Researcher: A tryptophan stands out among the hydrophobic side chains at this site on the target, a putative mTERF family transcription regulator from Rosaceae.

The target sequence is: MGFDPQNVSFVKAIPALSGKETTWKRCQEVYKRWGWSENHIGSAFRLSPQCVVMSEKKLIGIMEFLVNKMGWQSQTIAKYPHVLTYSLQKRIITRFSVVRVLFLKGLIEEEIVSLANVISRSEESFLDRFVNRYLRQVPQLLDVYRGKVDIQDVL

The starting binder, an 80-residue minibinder with two helices, is: MSVKEELSELLDIMEALQRIQDEVDEVLDDEADRVEAETGDEGADIELSDIQDEVLPVLQRLFQATWDEMIRIVEDHENQ

Predicted structure:
Amino acid sequence: MGFDPQNVSFVKAIPALSGKETTWKRCQEVYKRWGWSENHIGSAFRLSPQCVVMSEKKLIGIMEFLVNKMGWQSQTIAKYPHVLTYSLQKRIITRFSVVRVLFLKGLIEEEIVSLANVISRSEESFLDRFVNRYLRQVPQLLDVYRGKVDIQDVL
Amino acid sequence: MSVKEELSELLDIMEALQRIQDEVDEVLDDEADRVEAETGDEGADIELSDIQDEVLPVLQRLFQATWDEMIRIVEDHENQ
């Protein structure tokens, strides 16, 4: 489970051999600002190579929302970097706002919710599992999903 | 073609794939906003999310294939 030197070796070798050290270093510095180690970065690039070219604006927006507003650990995101490839406005904010409300109201437990289980479901499956099931307890939950109501107003 | 040129071209491909995804996301967001503004129908966001779900796995496979080729080139270079 620990450090995998091959992941770190590729993170260093590709920029050196391609001559793109400055761009690559700038990319890595964004992830490091969010607390990712070199091992986290290497593993994340292997799992989701799109992370190499992710726009800084999108990355910061997603990390601010998931970590600062929704309470996820940055290192958990590093272990499932595919979450970063989804639309911030249309998939990440919509789904994770619902999950946050349900968690804070005690209607779901943290152990049964994962980034993958939330983000990778079809819309129908997500609505059935996390919205329609709880409408009696949280009548505004669909409005939270649609962004019409701030989660603070339904807690 | 040199290792430097091959890796640089593959990184350019990665950047092009990212630009394609950014444009798809922008078009879908703009279309959802247009439909809501013209009709009041917020259900368009859900249907457009289904289109994104069909596109993203294809892009993810292309990102992965490009990355895998870069790794192969590096491994071949290091074994010389």

Modeller: Every structure and outcome here is computed from models of the interface, not measured. Edited positions belong to the binder, and the partners they contact belong to the target.

Researcher: How would binding shift if the binder took on L7Y, Q21R and D25A?

Modeller: It would likely weaken greatly, so the start remains the working design. L7 lies against the target's L17 and S18, Q21 hydrogen-bonds to Q50 and the T85 backbone, and D25 grazes K58. The variant has no reliable placement, leaving the cause open.

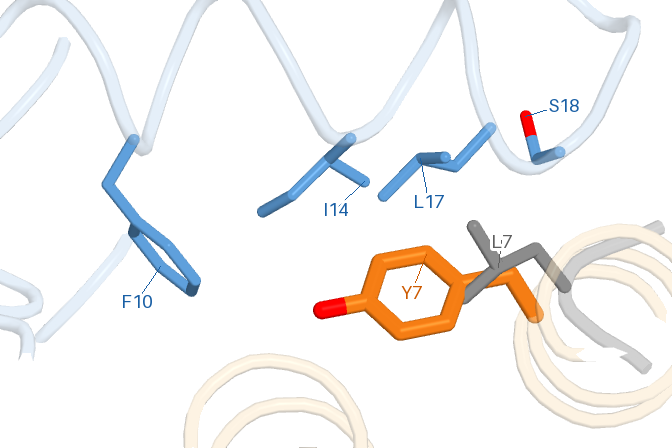
L7Y near target L17 and S18, with the old side chain gray, the new one orange and target residues blue. These views use one predicted model apiece and draw its polar contacts as dashes; the text follows the consensus of the predictions, so the two can differ.

Researcher: Do L56R and Q64R weaken binding?

Modeller: No, they are predicted to strengthen it, and both enter the working design. The arginines keep the old contacts with Y86 and P49 while adding hydrogen bonds: R56 to T85, R64 to the backbone of R46 and L47. Long hydrogen-bond donors plausibly suit the exposed oxygens there.

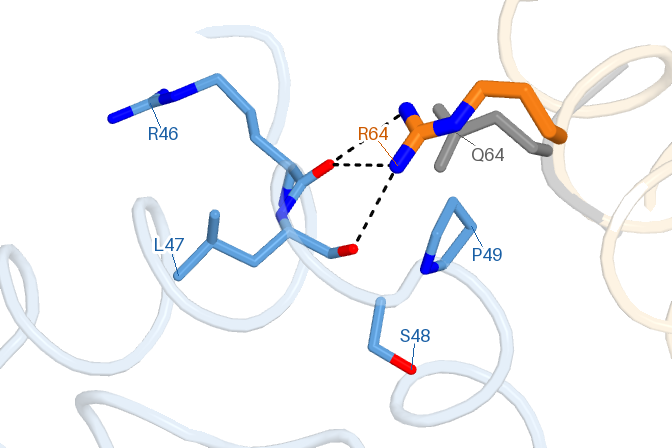
Q64R near target R46, L47 and P49.

Researcher: What do Q18H, D25E, Q60N and E75K do to affinity?

Modeller: Nothing meaningful is predicted, so none is kept. H18 preserves the bond to Q50, K75 still touches F10, and E25 gains a salt bridge with K58. The shorter N60 loses Q50, perhaps offsetting that gain.

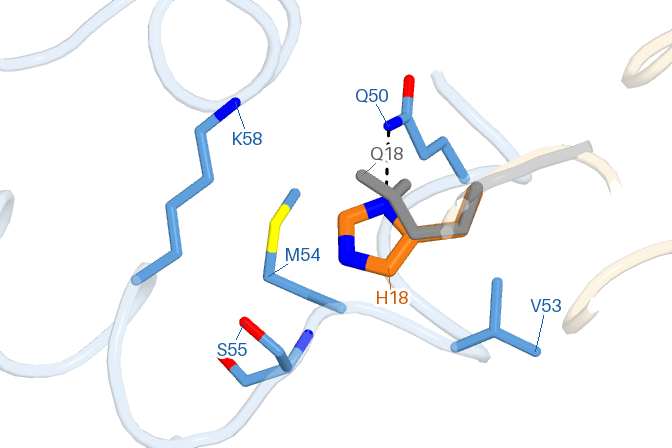
Q18H near target Q50, V53, M54 and S55.

Researcher: If the working design acquires L7N, R56I and I71L, which way does binding move?

Modeller: Downward, most likely, so they are dropped. Polar N7 loses the hydrophobic L17, and I56 cannot hold the bonds to T85. L71 still meets F10, making the other two likelier causes.

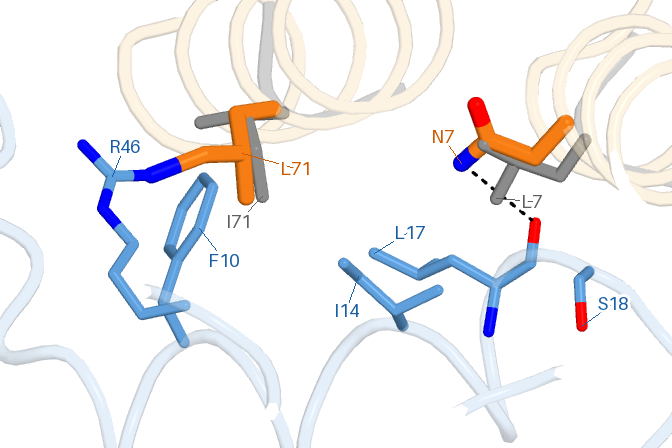
L7N and I71L near target F10, L17 and S18.

Researcher: How would binding shift with D33N, I71Y and H77R?

Modeller: Probably not at all, and the working design stands. N33 trades a salt bridge with K90 for a hydrogen bond, while Y71 and R77 keep their partners, F10 and L17.

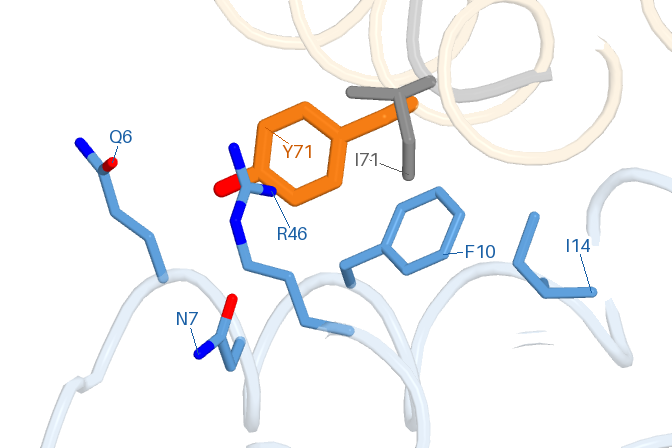
I71Y near target F10.

Researcher: Do Q21K and V74W weaken binding?

Modeller: No, predicted binding looks unaffected, and neither is kept. K21 holds the T85 backbone but loses Q50 and approaches the like-charged K58. Bulky W74 leaves L17 and spreads over Q6, S9 and F10, possibly compensating.

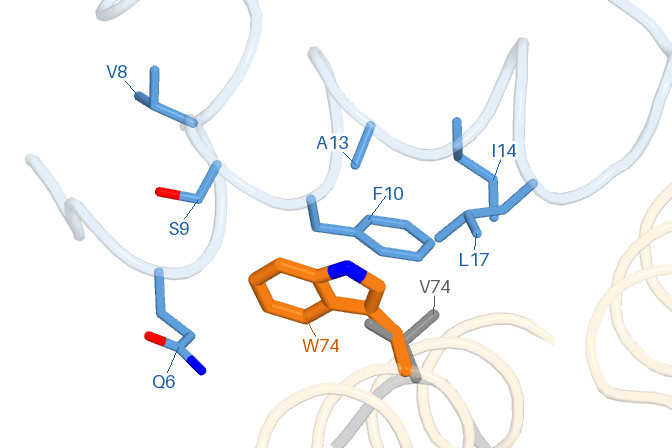
V74W near target Q6, S9, F10 and L17.

Researcher: What do M14R, S49K, M70A and E75N do to affinity?

Modeller: They lower predicted affinity sharply and are discarded. R14 bonds to the P49 backbone but loses V53 and brings charge into a hydrophobic patch, a plausible cost. A70 offers I14 less surface, K49 gives up R91 while pairing with E123, and N75 stays beside F10.

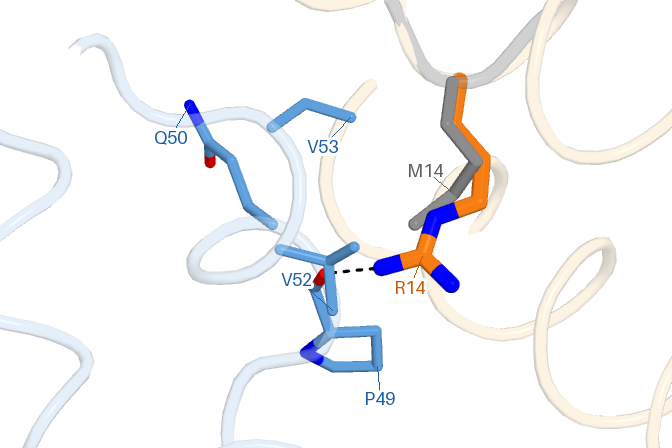
M14R near target P49, V52 and V53.

Researcher: Suppose the working design acquires D29Y and S49K. Where does binding go?

Modeller: Probably nowhere, so neither stays. Y29 still touches K90 but loses the bond to S87. K49 again swaps hydrogen bonds to R91 and E123 for a salt bridge with E123, suggesting that the previous trial's drop arises elsewhere.

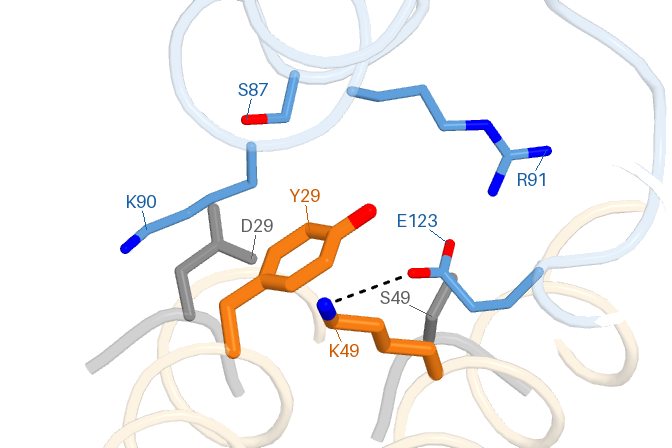
S49K and D29Y near target S87, K90, R91 and E123.

Researcher: How would D12W, R56F and W67V shift binding?

Modeller: It would likely weaken greatly, so the working design stands. In helix 2, W67 spans the target's I14, W24, F45, P49 and V52; valine reaches only F45 and P49, probably underfilling that pocket. W12 also loses the salt bridge with K20, and F56 the bonds to T85.

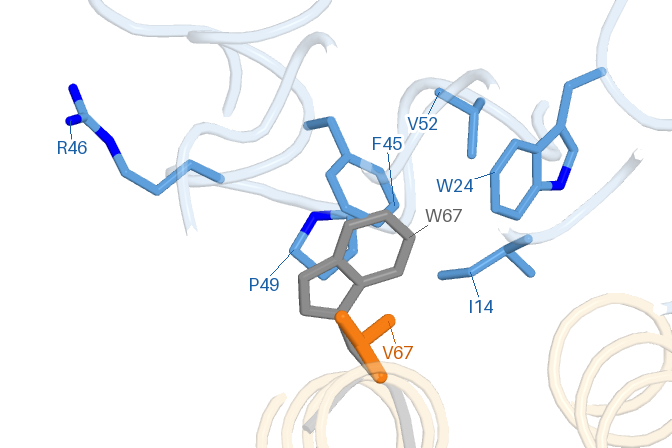
W67V near target I14, W24, F45, P49 and V52.

Researcher: Do S8D, L11Y and E54A weaken binding?

Modeller: No, the prediction is stronger binding, and all join the working design. In helix 1, Y11's ring extends leucine's contact with K20 and W24 to T23, V52 and V53. Where serine only brushes the target, D8 bonds to S18 and the G19 backbone. Position 54 has no lasting partner, so the other two are likelier contributors.

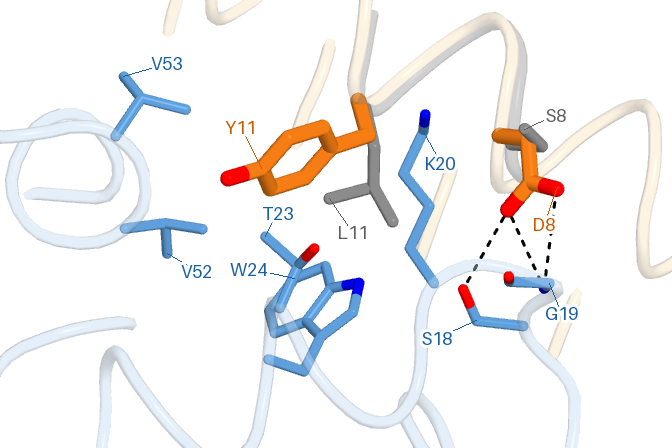
L11Y and S8D near target S18, G19, K20, W24 and V53.

Researcher: What do D8S, R56L and R64Q do to affinity?

Modeller: They lower it in the prediction and are dropped. These reversions remove hydrogen bonds to S18, G19, T85, R46 and L47. Contact with Y86 and P49 survives but apparently cannot compensate.

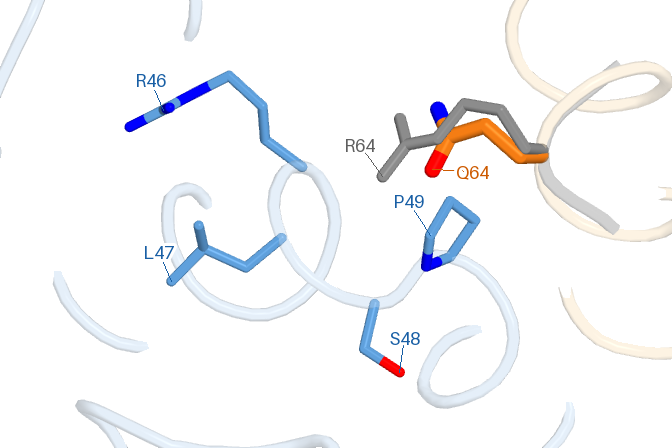
R64Q near target R46, L47 and P49.

Researcher: With L7R, R56T and R64L, which direction would binding move?

Modeller: Far downward, most likely, so none is kept. Charged R7 loses L17, while T56 and L64 touch Y86 and P49 without the arginines' hydrogen bonds. Threonine is polar but probably too short to bond with T85.

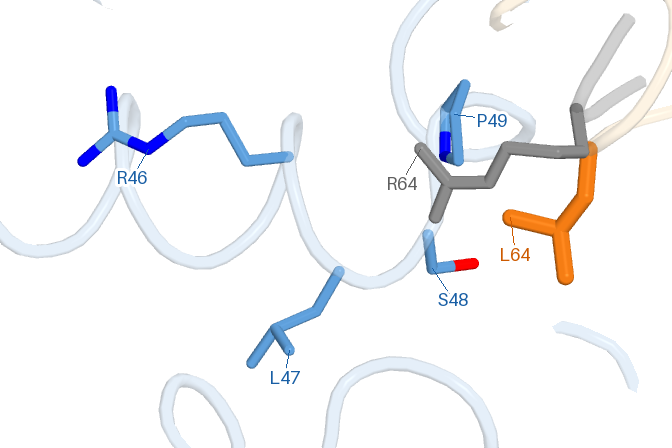
R64L near target R46, L47 and P49.

Researcher: How would binding shift with A32I and I73V?

Modeller: It would probably not shift, and the working design stands. I32 reaches K90, which alanine does not, and position 73 has no regular partner either way. An added contact need not help.

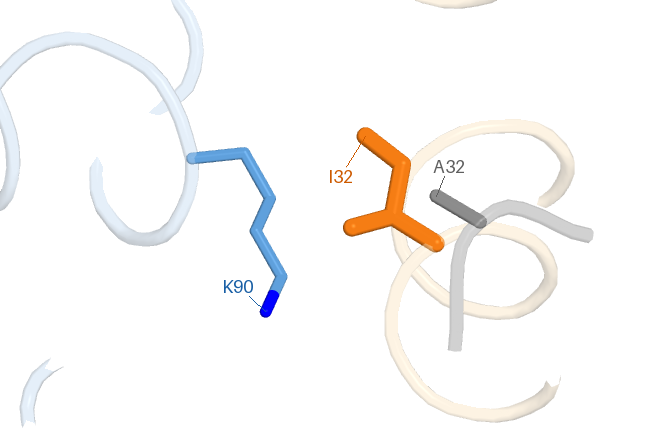
A32I near target K90.

Researcher: Do K4R and R56H weaken binding?

Modeller: No, modelled binding holds, and neither is adopted. R4 keeps G19 but loses S18. H56 preserves both the bonding to T85 and the contact with Y86, suggesting that hydrogen bonding matters more here than arginine itself.

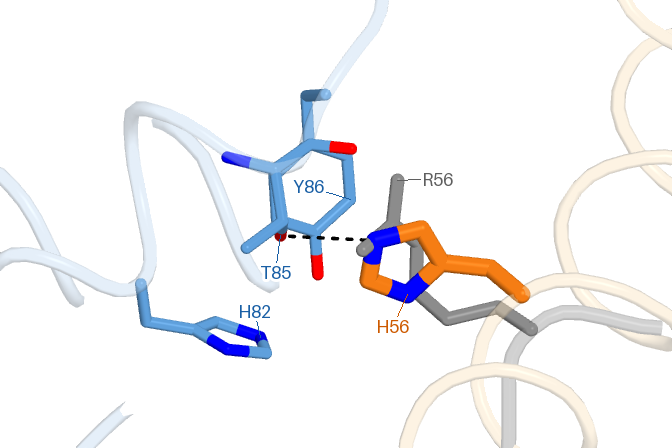
R56H near target T85 and Y86.

Researcher: What do F63L and V74I do to affinity?

Modeller: Predicted affinity holds steady, so the working design stands. L63 keeps Q50 but loses V53, and I74 meets I14 and L17 as valine does. The binder's R56 loses its bonds to T85 while its Q60 gains one, so that role may be transferable.

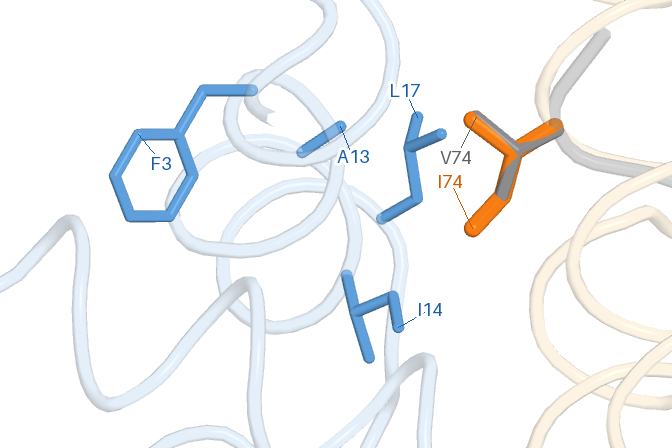
V74I near target I14 and L17.

Researcher: If the working design acquires E23T, A32I, E36D and P57G, where does binding move?

Modeller: Upward, most likely, and all are carried forward. Position 36 switches its salt bridge from K148 to R146, and the binder's loop residue G40 gains a backbone bond to R146, though its E42 loses that partner. I32 touches K90, as in its earlier neutral trial. Positions 23 and 57 make no lasting contact, but replacing proline could relax helix 2. No single edit can take the credit.

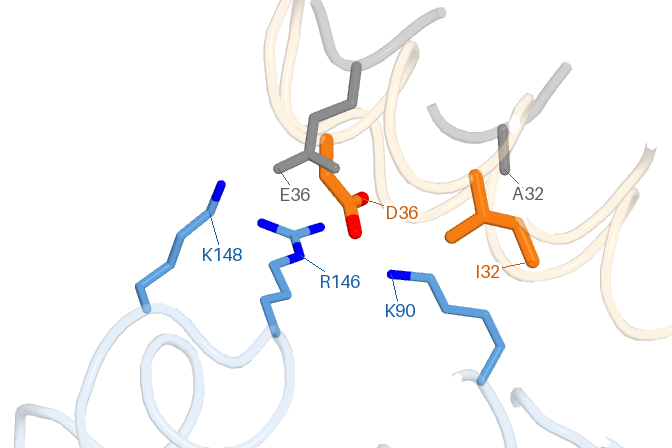
E36D and A32I near target K90, R146 and K148.

Researcher: How would M14D, D36M, D41Q and E78L shift binding?

Modeller: It would likely weaken greatly, so they are discarded. The variant cannot be placed reliably. Aspartate would put charge where M14 meets V52 and V53, and methionine cannot keep D36's salt bridge with R146; either could hurt. D41 only skims R146, and E78 lies against F3.

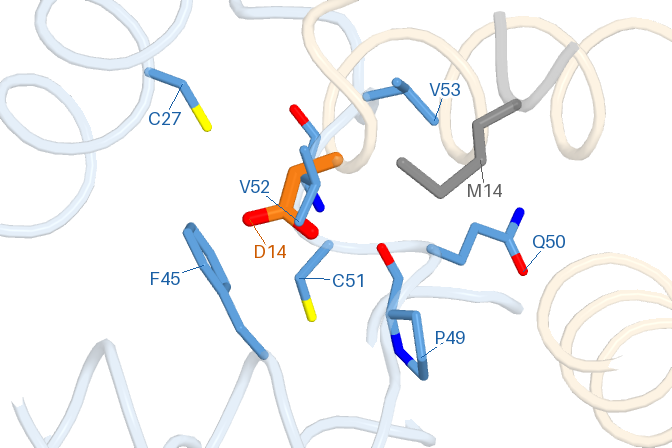
M14D near target V52 and V53, with the variant laid onto the earlier design's pose.

Researcher: Do D8S, I32M, R64Q and E78L weaken binding?

Modeller: No, binding looks unaffected in the prediction, and none is kept. S8 and Q64 lose their bonds to the target backbone, M32 still meets K90, and L78 moves from F3 to F10. This hints that R56L drives the earlier loss with the reversions, although the background differs.

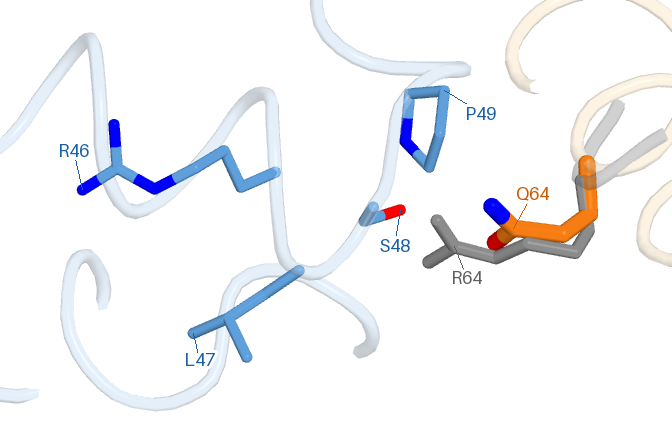
R64Q near target R46, L47 and P49.

Researcher: What do D22T and I32F do to affinity?

Modeller: Nothing meaningful is expected, so the working design stands. T22 gives up a faint contact with K58, and F32 rests against K90 as isoleucine does.

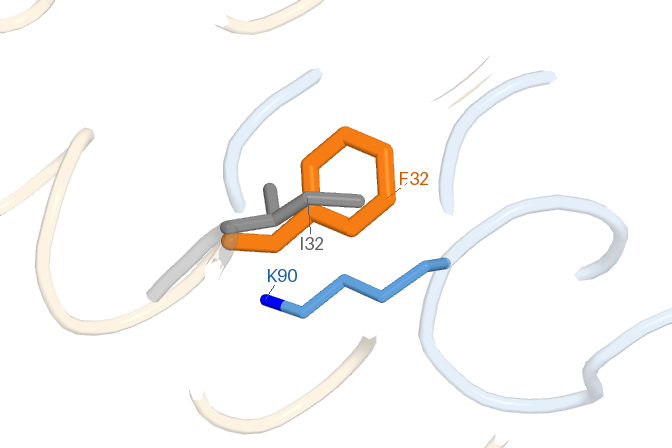
I32F near target K90.

Researcher: Which design is best overall?

Modeller: The working design, predicted to bind far better than the start, with a confidently modelled interface. It carries S8D, L11Y, E23T, A32I, E36D, E54A, L56R, P57G and Q64R.

Its sequence is: MSVKEELDELYDIMEALQRIQDTVDEVLDDEIDRVDAETGDEGADIELSDIQDAVRGVLQRLFRATWDEMIRIVEDHENQ

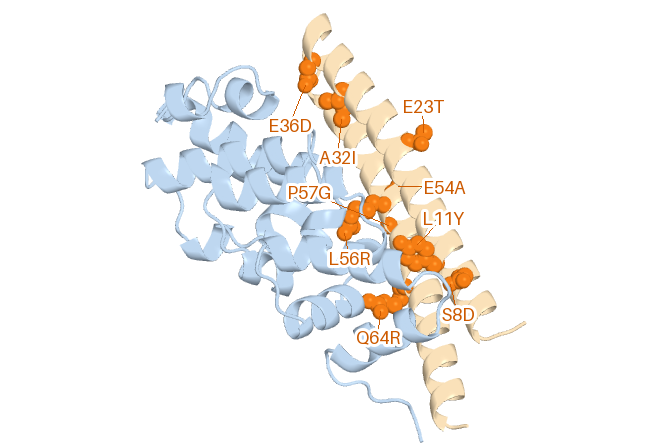
The final complex, with the target pale blue, the binder pale orange and side chains that differ from the start as orange spheres.

Researcher: What does this target want from a binder?

Modeller: The predictions favor a hydrophobic core: large aromatics at binder positions 11 and 67 around the target's W24 and V52, methionine at 14 against V52 and V53, and leucine at 7 against L17. Beside that, they favor a hydrogen-bond donor reaching the target's T85, such as arginine or histidine at 56. Acidic residues at binder positions 12, 36 and 53 complement the target's K20, R146 and R91. The binder's D8 and R64 add bonds to the target backbone but look replaceable, and positions 32 and 74 tolerate several hydrophobic sizes.

Since edits come in groups, the cautions are inferences: avoid charge at 14, polar side chains at 7, a small residue at 67, and nonpolar or short side chains at 56.